# A nanobody against a VapC family toxin

Our target is a bacterial VapC family toxin from a type II toxin-antitoxin system.

Target sequence: MSGFVLDASAVIAELFDEPGADAVHEAIESGATMSAVNAAEVAAKLGADGWADAEVPLVFDGIDIVPFDLPHALLSGRYRQTTRHLGLGLGDRACLAAACLSQQTALTADRAWRSLVIEGVEIICIR

Starting nanobody, numbered sequentially along the chain: QVQLQESGGGLVQAGGSLRLSCAASGNDFARYPTGWYRQAPGKEREFVAAILSTGRTLYADSVKGRFTISRDNAKNTVYLQMNSLKPEDTAVYYCASGIPKYWGQGTQVTVSS

In silico complex, binder last:
Amino acid sequence: MSGFVLDASAVIAELFDEPGADAVHEAIESGATMSAVNAAEVAAKLGADGWADAEVPLVFDGIDIVPFDLPHALLSGRYRQTTRHLGLGLGDRACLAAACLSQQTALTADRAWRSLVIEGVEIICIR
Amino acid sequence: QVQLQESGGGLVQAGGSLRLSCAASGNDFARYPTGWYRQAPGKEREFVAAILSTGRTLYADSVKGRFTISRDNAKNTVYLQMNSLKPEDTAVYYCASGIPKYWGQGTQVTVSS
């Protein structure tokens, strides 16, 4: 039952036709999920780009949004040590935690993740 | 720069159908979300539908199931098929594309009871 957990960069890539957009679209069609923290990052980006408040929720149609609860928060905190030198923020670590806890593959457009090894988490970089 | 020209508006009886077209000229039309907005007299402009470069479609709740957006990249044209029209759908319909968004001049749709 492996599926994908999308980070913000993956969703942005699909929205704006960046390299890898079709892979993200296929993941969405197969039932991809996303941490609420990453959804907040997408919402902030769209707001800064001038999207109306009523438009923003629609971009998540077809994506299951996972709440950021205490198990996700604690695991995200643990990932800070292993991701420190890559400079990954809370949103990135929330995506990894969601992938770990759901036993799904993290899907990202951030090439910095190509060198990232997290025990028990498969990571695919779409570009 | 992108220029957008809407067509296909008109007068139709409730329950009827219309198909709007948005023809684009310029760069990168297919690369950005392109869609339709509408504005009724005295109201704010509201989102209707959009289509992404990947083909994923987005719809306002008020039009889901009745309106269908599509794109023909070879013609640089986006279509809005509007079925089961209601008087509440009466508005000027605008095509928009790009970041920042480029807007057409609008086409009037009037749905009579």

Every structure and binding effect we discuss is predicted by computation, and none is measured.

## The contacts near target Glu55 and Asp17

We begin in the binder's CDR3. Predicted affinity after Lys101Leu stands far below that of the baseline, our starting design. The lysine forms a salt bridge with target Glu55, whereas the mutant cannot be placed reliably on the target. Leucine has no charge to offer that carboxylate, which is the likely cost.

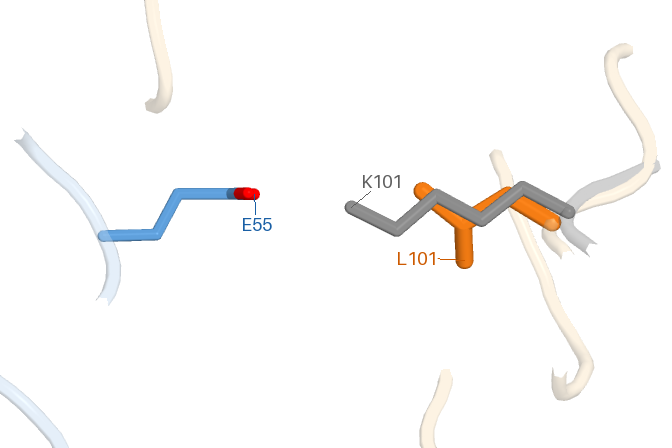
Lys101Leu overlaid on the baseline pose near target Glu55, with the old side chain in gray, the new one in orange and target residues in blue. Each close-up shows one of several predicted models, with close polar atoms joined by dashes; the description keeps to bonds found in a majority of the models.

Now to CDR2. The binder bearing Ser53Ile is predicted to stick to the target worse than the baseline. Serine lies against target Asp17 and hydrogen-bonds to it. With isoleucine the binding mode becomes uncertain, perhaps because a bulkier, branched side chain fits this spot poorly.

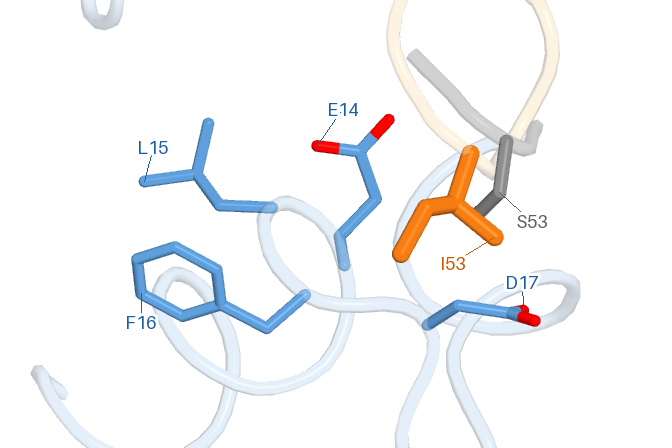
Ser53Ile overlaid on the baseline pose, with target Glu14, Leu15, Phe16 and Asp17.

The Arg31Ser mutant, in CDR1, is predicted to show weaker binding than the baseline. Arginine only grazes target Phe16 and Asp17, and the mutant gives no dependable pose. So faint a contact does little to explain the drop.

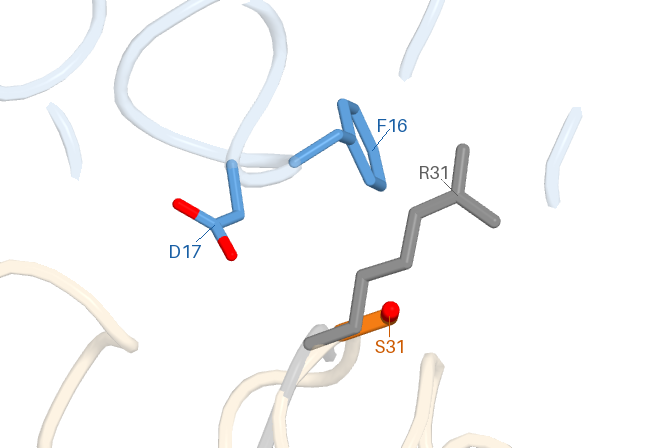
Arg31Ser beside target Phe16 and Asp17.

Modelled affinity after Arg31Asp also falls below that of the baseline, again with no settled pose. A negative charge near target Asp17 could be unwelcome, but repulsion cannot account for the loss with neutral serine.

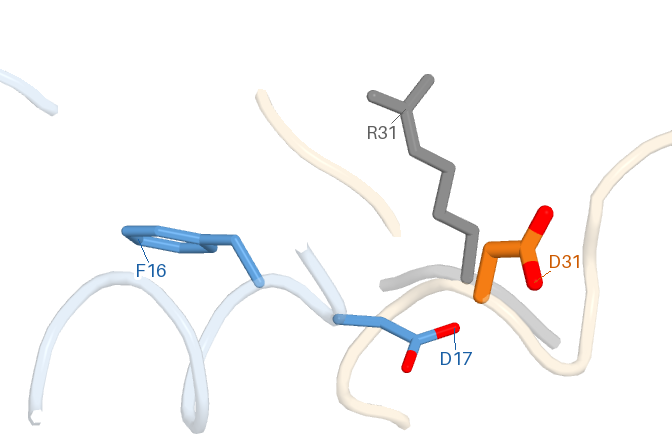
Arg31Asp beside target Phe16 and Asp17.

Back in CDR3, the binder with Ile99Glu is expected to hold the target about as well as the baseline. Glutamate keeps isoleucine's contact with target Phe16 and also reaches target Asp49, bringing like charges close together. Meanwhile binder Pro33 loses touch with target Trp51. Added contact may offset these costs, but there is no net gain, and we keep isoleucine.

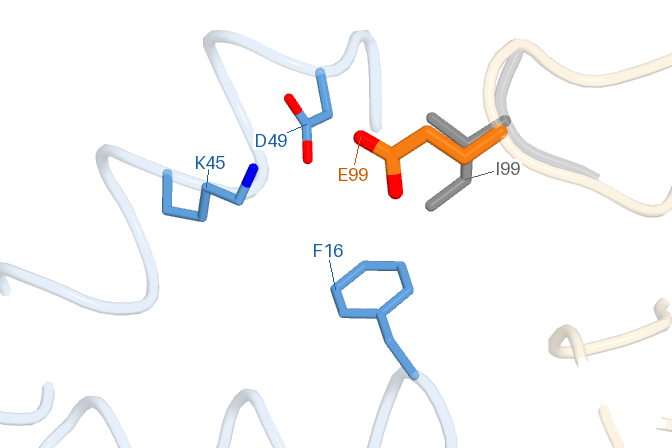
Ile99Glu with target Phe16, Lys45 and Asp49.

## CDR2 and the neighboring CDR1

The Leu52Gly+Arg56Trp mutant is expected to bind far more weakly than the baseline. Look at what these CDR2 residues do. Leu52 rests on target Leu15. Arg56 forms a salt bridge with target Glu14, lies along His25 and Ile28, and hydrogen-bonds to the backbone of Val59 and Asp61.

Glycine removes a hydrophobic side chain, tryptophan removes a charge, and no convincing pose remains. Since both change together, this mutant cannot tell us how to divide the loss.

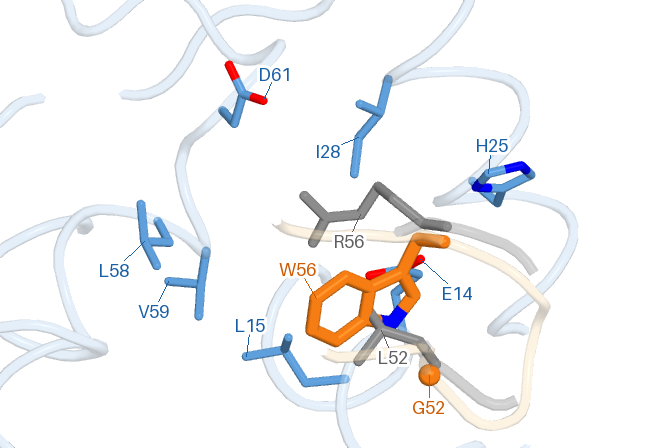
Leu52Gly+Arg56Trp overlaid on the baseline pose, with target residues including Glu14, Leu15, His25, Ile28 and Val59.

Computed affinity after Leu52Tyr stands below that of the baseline. In place of the leucine pairing with target Leu15, we get a complex whose arrangement is uncertain. A rigid ring with a polar tip may suit this hydrophobic spot less well than a compact aliphatic group.

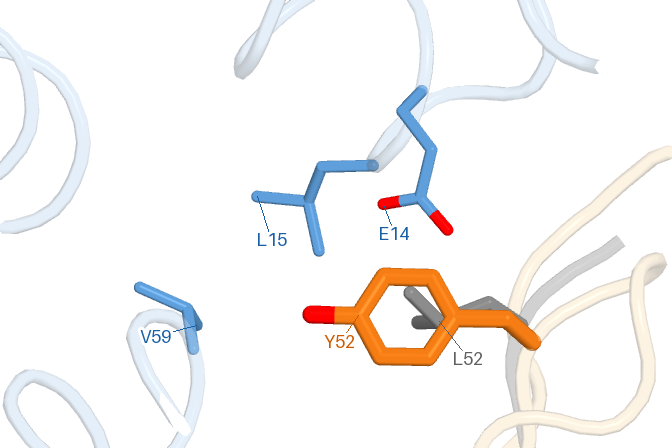
Leu52Tyr with target Glu14, Leu15 and Val59.

At the far end of CDR2, the binder bearing Tyr59Met is predicted to stick better than the baseline. Both tyrosine and methionine merely brush the target's Leu58, so the contacts do not explain the gain. We carry Met59 forward in a new baseline.

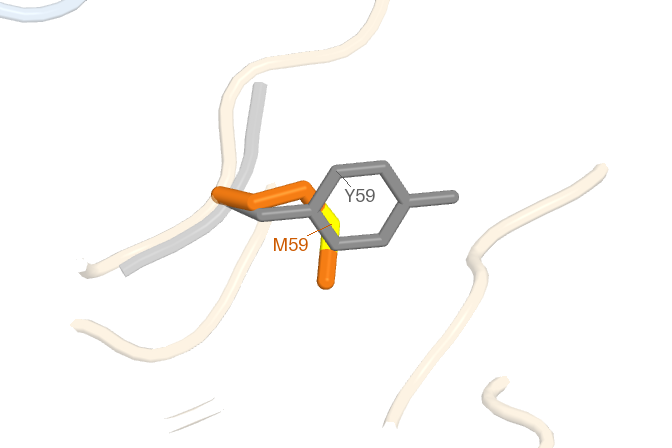
Tyr59Met, with no target residue near enough to be drawn.

The Arg31Gly mutant is expected to show binding on par with that baseline. In the Met59 design, Arg31 lies against target Asp17 and forms a salt bridge with it, while glycine only skims Leu15, Phe16 and Asp17. The bridge therefore seems dispensable. Why glycine is tolerated when serine and aspartate were not is unclear, though the baseline has changed in between. Arg31 stays.

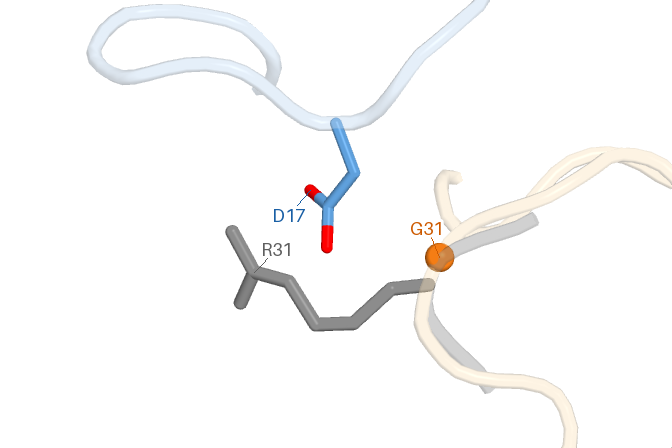
Arg31Gly beside target Asp17.

Predicted affinity after Leu58Trp, in CDR2, stands far below that of the baseline. The binder's Leu58 nestles against the target's own Leu58 and Val59, and the mutant has no trustworthy pose. Tryptophan is hydrophobic too, so we might suspect its size and shape.

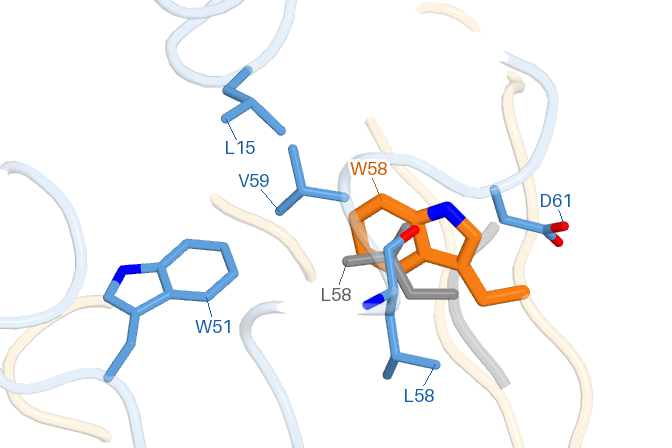
Leu58Trp with target Leu15, Trp51, Leu58, Val59 and Asp61.

## The tip of CDR2 and the CDR1 contacts

The binder bearing Thr54Leu is expected to grip the target better than the baseline. Threonine hydrogen-bonds to target Glu14 and touches it, along with Ala21 and His25. Leucine gives up that bond and settles against Asp17, Ala21 and His25.

Next door, binder Ser53 trades its hydrogen bond to target Asp17 for one to the backbone of Leu15, and gains contact with Phe16. Binder Lys64 loses a salt bridge to target Asp61. The likely lesson is that nonpolar coverage of this helical surface is worth more than the polar contacts surrendered. Leu54 joins the baseline.

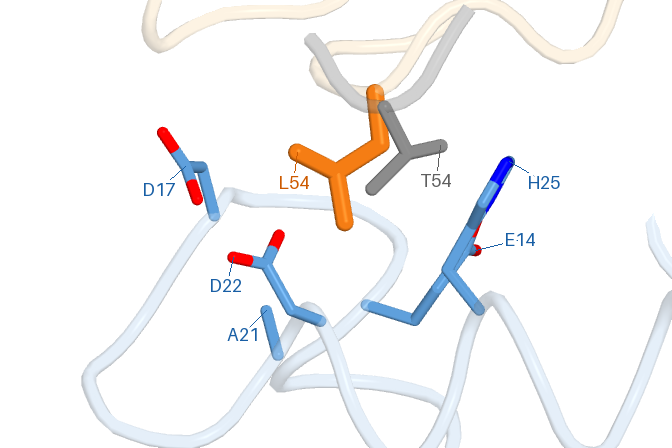
Thr54Leu with target Glu14, Asp17, Ala21, Asp22 and His25.

The Leu54Ser mutant is predicted to show far weaker binding than the new baseline. Serine leaves target Asp17, Ala21 and His25 altogether and makes only glancing contact with Asp61. Binder Ser53 also loses its hold on target Leu15 and Phe16. A small polar side chain seems unable to keep the loop seated.

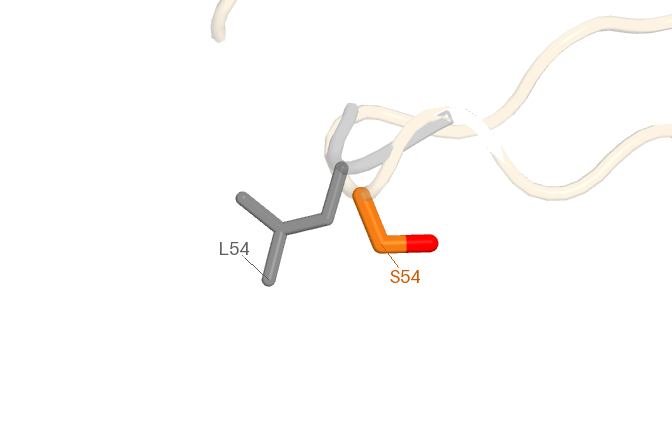
Leu54Ser, with the earlier binder overlaid on the new pose and no target residue close enough to be drawn.

Modelled affinity after Ser53Pro rises above that of the baseline. Serine hydrogen-bonds to the backbone of target Leu15 and touches Phe16 and Asp17. Proline lies against all of these without the bond, although binder Leu54 slips away from target Asp17.

Remember that isoleucine fared worse here, so hydrophobicity alone is an unlikely explanation. Proline is compact and restricts the backbone, which may hold the loop in a useful shape. We carry Pro53 forward.

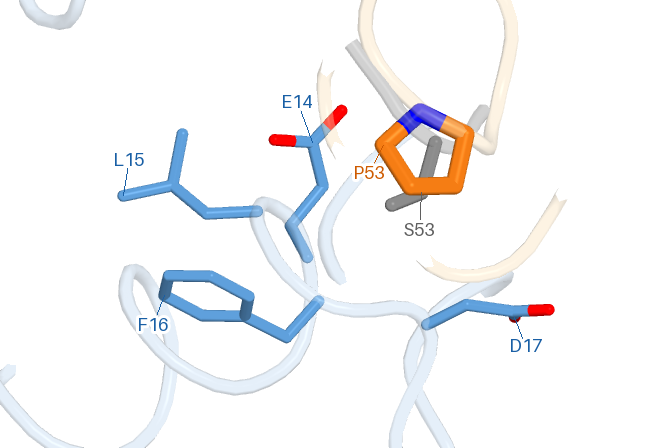
Ser53Pro with target Glu14, Leu15, Phe16 and Asp17.

In CDR1, the binder bearing Phe29Ile+Pro33Lys is predicted to stick better than the baseline. Position 29 makes no steady target contact with either residue. At position 33, proline touches target Phe16 and Trp51, while lysine keeps the Trp51 contact and adds a salt bridge to Glu55. Elsewhere, binder Leu54 regains target Asp17 and binder Ile99 picks up target Gly50.

Lysine looks well suited, with a hydrocarbon stem for the aromatic ring and a charged tip for the acid. But neither substitution is tested alone, so the credit belongs to the pair, and both enter the baseline.

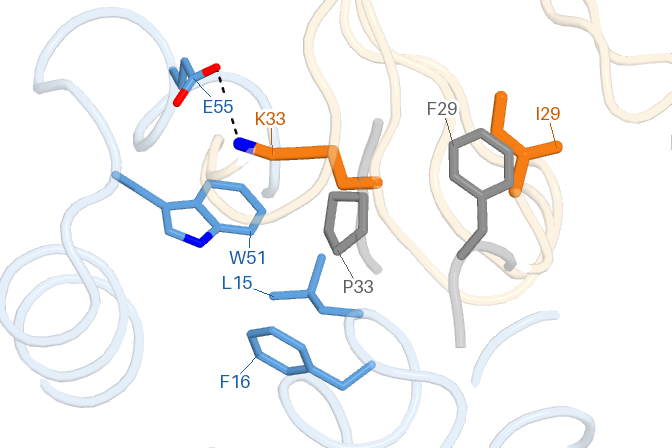
Phe29Ile+Pro33Lys with target Leu15, Phe16, Trp51 and Glu55.

The Pro53Arg mutant is expected to bind far more weakly than this baseline, where proline rests against target Asp17. Arginine touches both Asp17 and Phe16 and hydrogen-bonds to the Phe16 backbone, yet it forms no salt bridge, and binder Leu52 comes away from target Leu15. As with isoleucine, a larger residue may disturb the loop's fit, here at the expense of a neighbor.

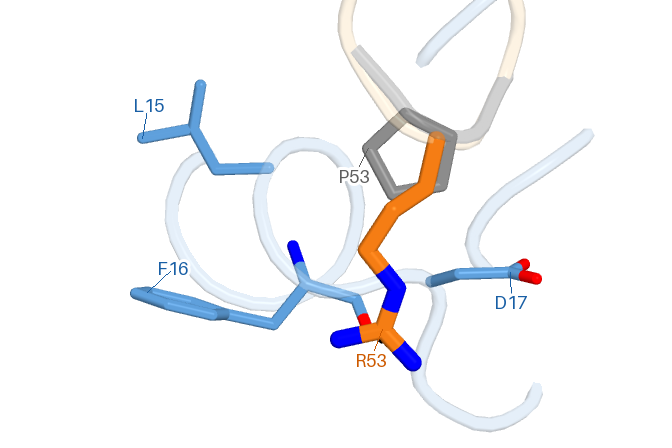
Pro53Arg with target Leu15, Phe16 and Asp17.

## CDR3 and the CDR2 face

Computed affinity after Ile99Val stands about level with that of the baseline. Isoleucine now sits against target Asp49 and Gly50, and the shorter valine keeps those contacts. Taken with the earlier glutamate, this suggests a tolerant position. We keep Ile99.

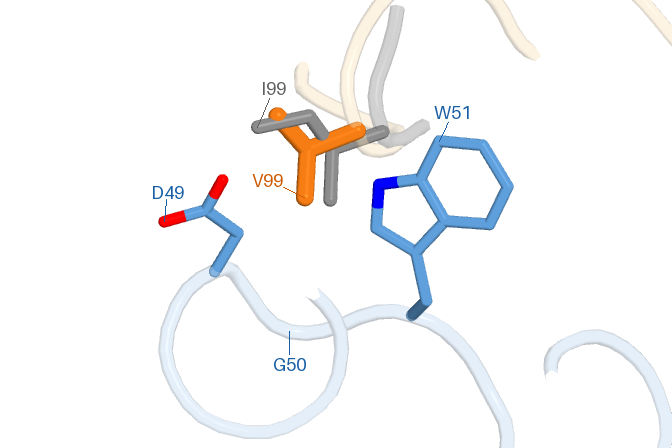
Ile99Val with target Asp49, Gly50 and Trp51.

The binder bearing Leu54Thr, which restores the original residue, is predicted to stick less well than the baseline. Leucine here covers target Glu14, Asp17, Ala21 and His25. Threonine recovers the hydrogen bond to Glu14 but no longer reaches Asp17. Leucine over threonine, with serine faring especially poorly, fits a preference for nonpolar bulk at this position.

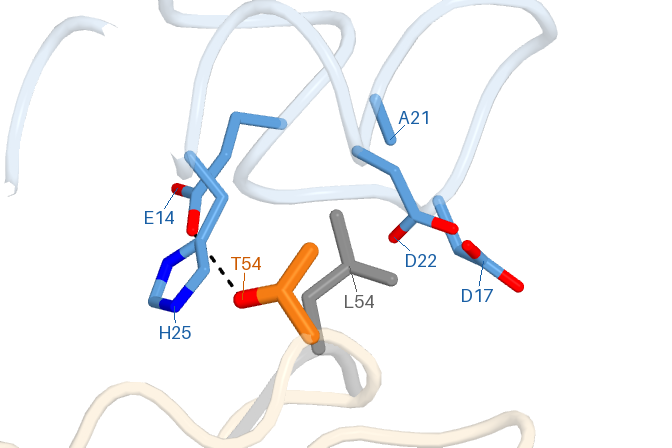
Leu54Thr with target Glu14, Asp17, Ala21, Asp22 and His25.

The Arg56Trp mutant is predicted to show far weaker binding than the baseline. Arginine lies against target Glu14 and Ile28, forms a salt bridge with Glu14 and hydrogen-bonds to the Val59 backbone. With tryptophan, the binder's placement is unresolved. This time the substitution stands alone, so it is damaging even with Leu52 intact, probably because an indole cannot reproduce arginine's charge and bonding geometry.

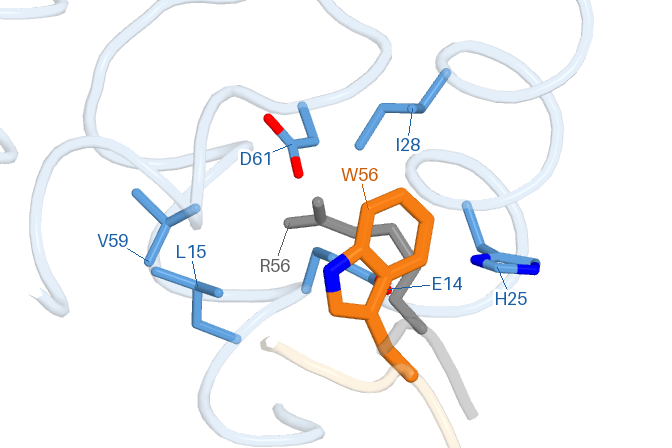
Arg56Trp with target Glu14, Leu15, His25, Ile28, Val59 and Asp61.

Predicted affinity after Leu58Trp, now tried on the current baseline, again falls far short, but this time we have a pose to inspect. Tryptophan keeps leucine's contacts with target Leu58 and Val59, adds Leu15 and Trp51, and hydrogen-bonds to the target's Leu58 backbone. Binder Arg56 even gains a hydrogen bond to the backbone of target Asp61.

However, binder Leu52 loses target Leu15, and binder Lys64 loses its salt bridge with target Asp61, present again in this baseline. The large ring seems to gain its contacts by displacing others, so touching more of the target need not mean a better fit.

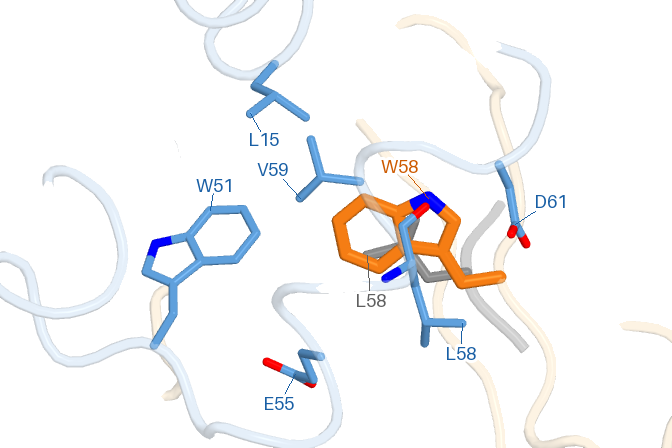
Leu58Trp with target Leu15, Trp51, Glu55, Leu58, Val59 and Asp61.

## The interface as a whole

Our best design carries Phe29Ile+Pro33Lys+Ser53Pro+Thr54Leu+Tyr59Met. It is predicted to bind far better than the starting nanobody, and its interface is modelled with confidence.

Its sequence is: QVQLQESGGGLVQAGGSLRLSCAASGNDIARYKTGWYRQAPGKEREFVAAILPLGRTLMADSVKGRFTISRDNAKNTVYLQMNSLKPEDTAVYYCASGIPKYWGQGTQVTVSS

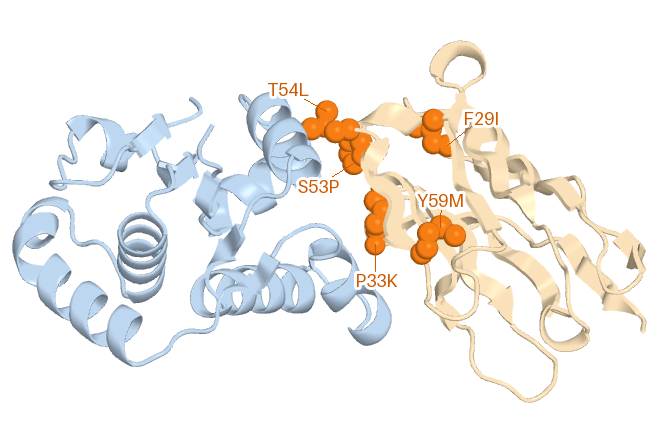
The final complex, with the target in pale blue, the binder in pale orange and side chains that differ from the start as orange spheres.

So what does this target want? The predictions favor a closely fitted CDR2. They favor leucines at binder positions 52 and 58, against target Leu15 and the target's Leu58 and Val59. They also favor a compact proline at 53 beside target Asp17, and a leucine at 54 covering target Glu14, Asp17, Ala21 and His25.

Around that core, they favor positive charges facing the target's acids, most clearly Arg56 at target Glu14. Lys33 meets target Glu55 and Trp51, although its support comes only in combination with Ile29. Lys101 is worth keeping on the early evidence, even though its salt bridge is absent from the final interface.

The framework contributes too, with Tyr37 at target Glu55, Phe47 at target Glu55 and Leu58, and Lys64 at target Asp61, but none of these is varied. Met59 is favored for reasons the contacts leave open. Position 99 tolerates valine or glutamate, and position 31 tolerates glycine.

The predictions argue against the aromatic rings tried at 52, 56 and 58, isoleucine or arginine at 53, small polar residues at 54, serine or aspartate at 31, and leucine at 101. Above all, they favor side chains that fill their own spot and leave their neighbors' contacts in place.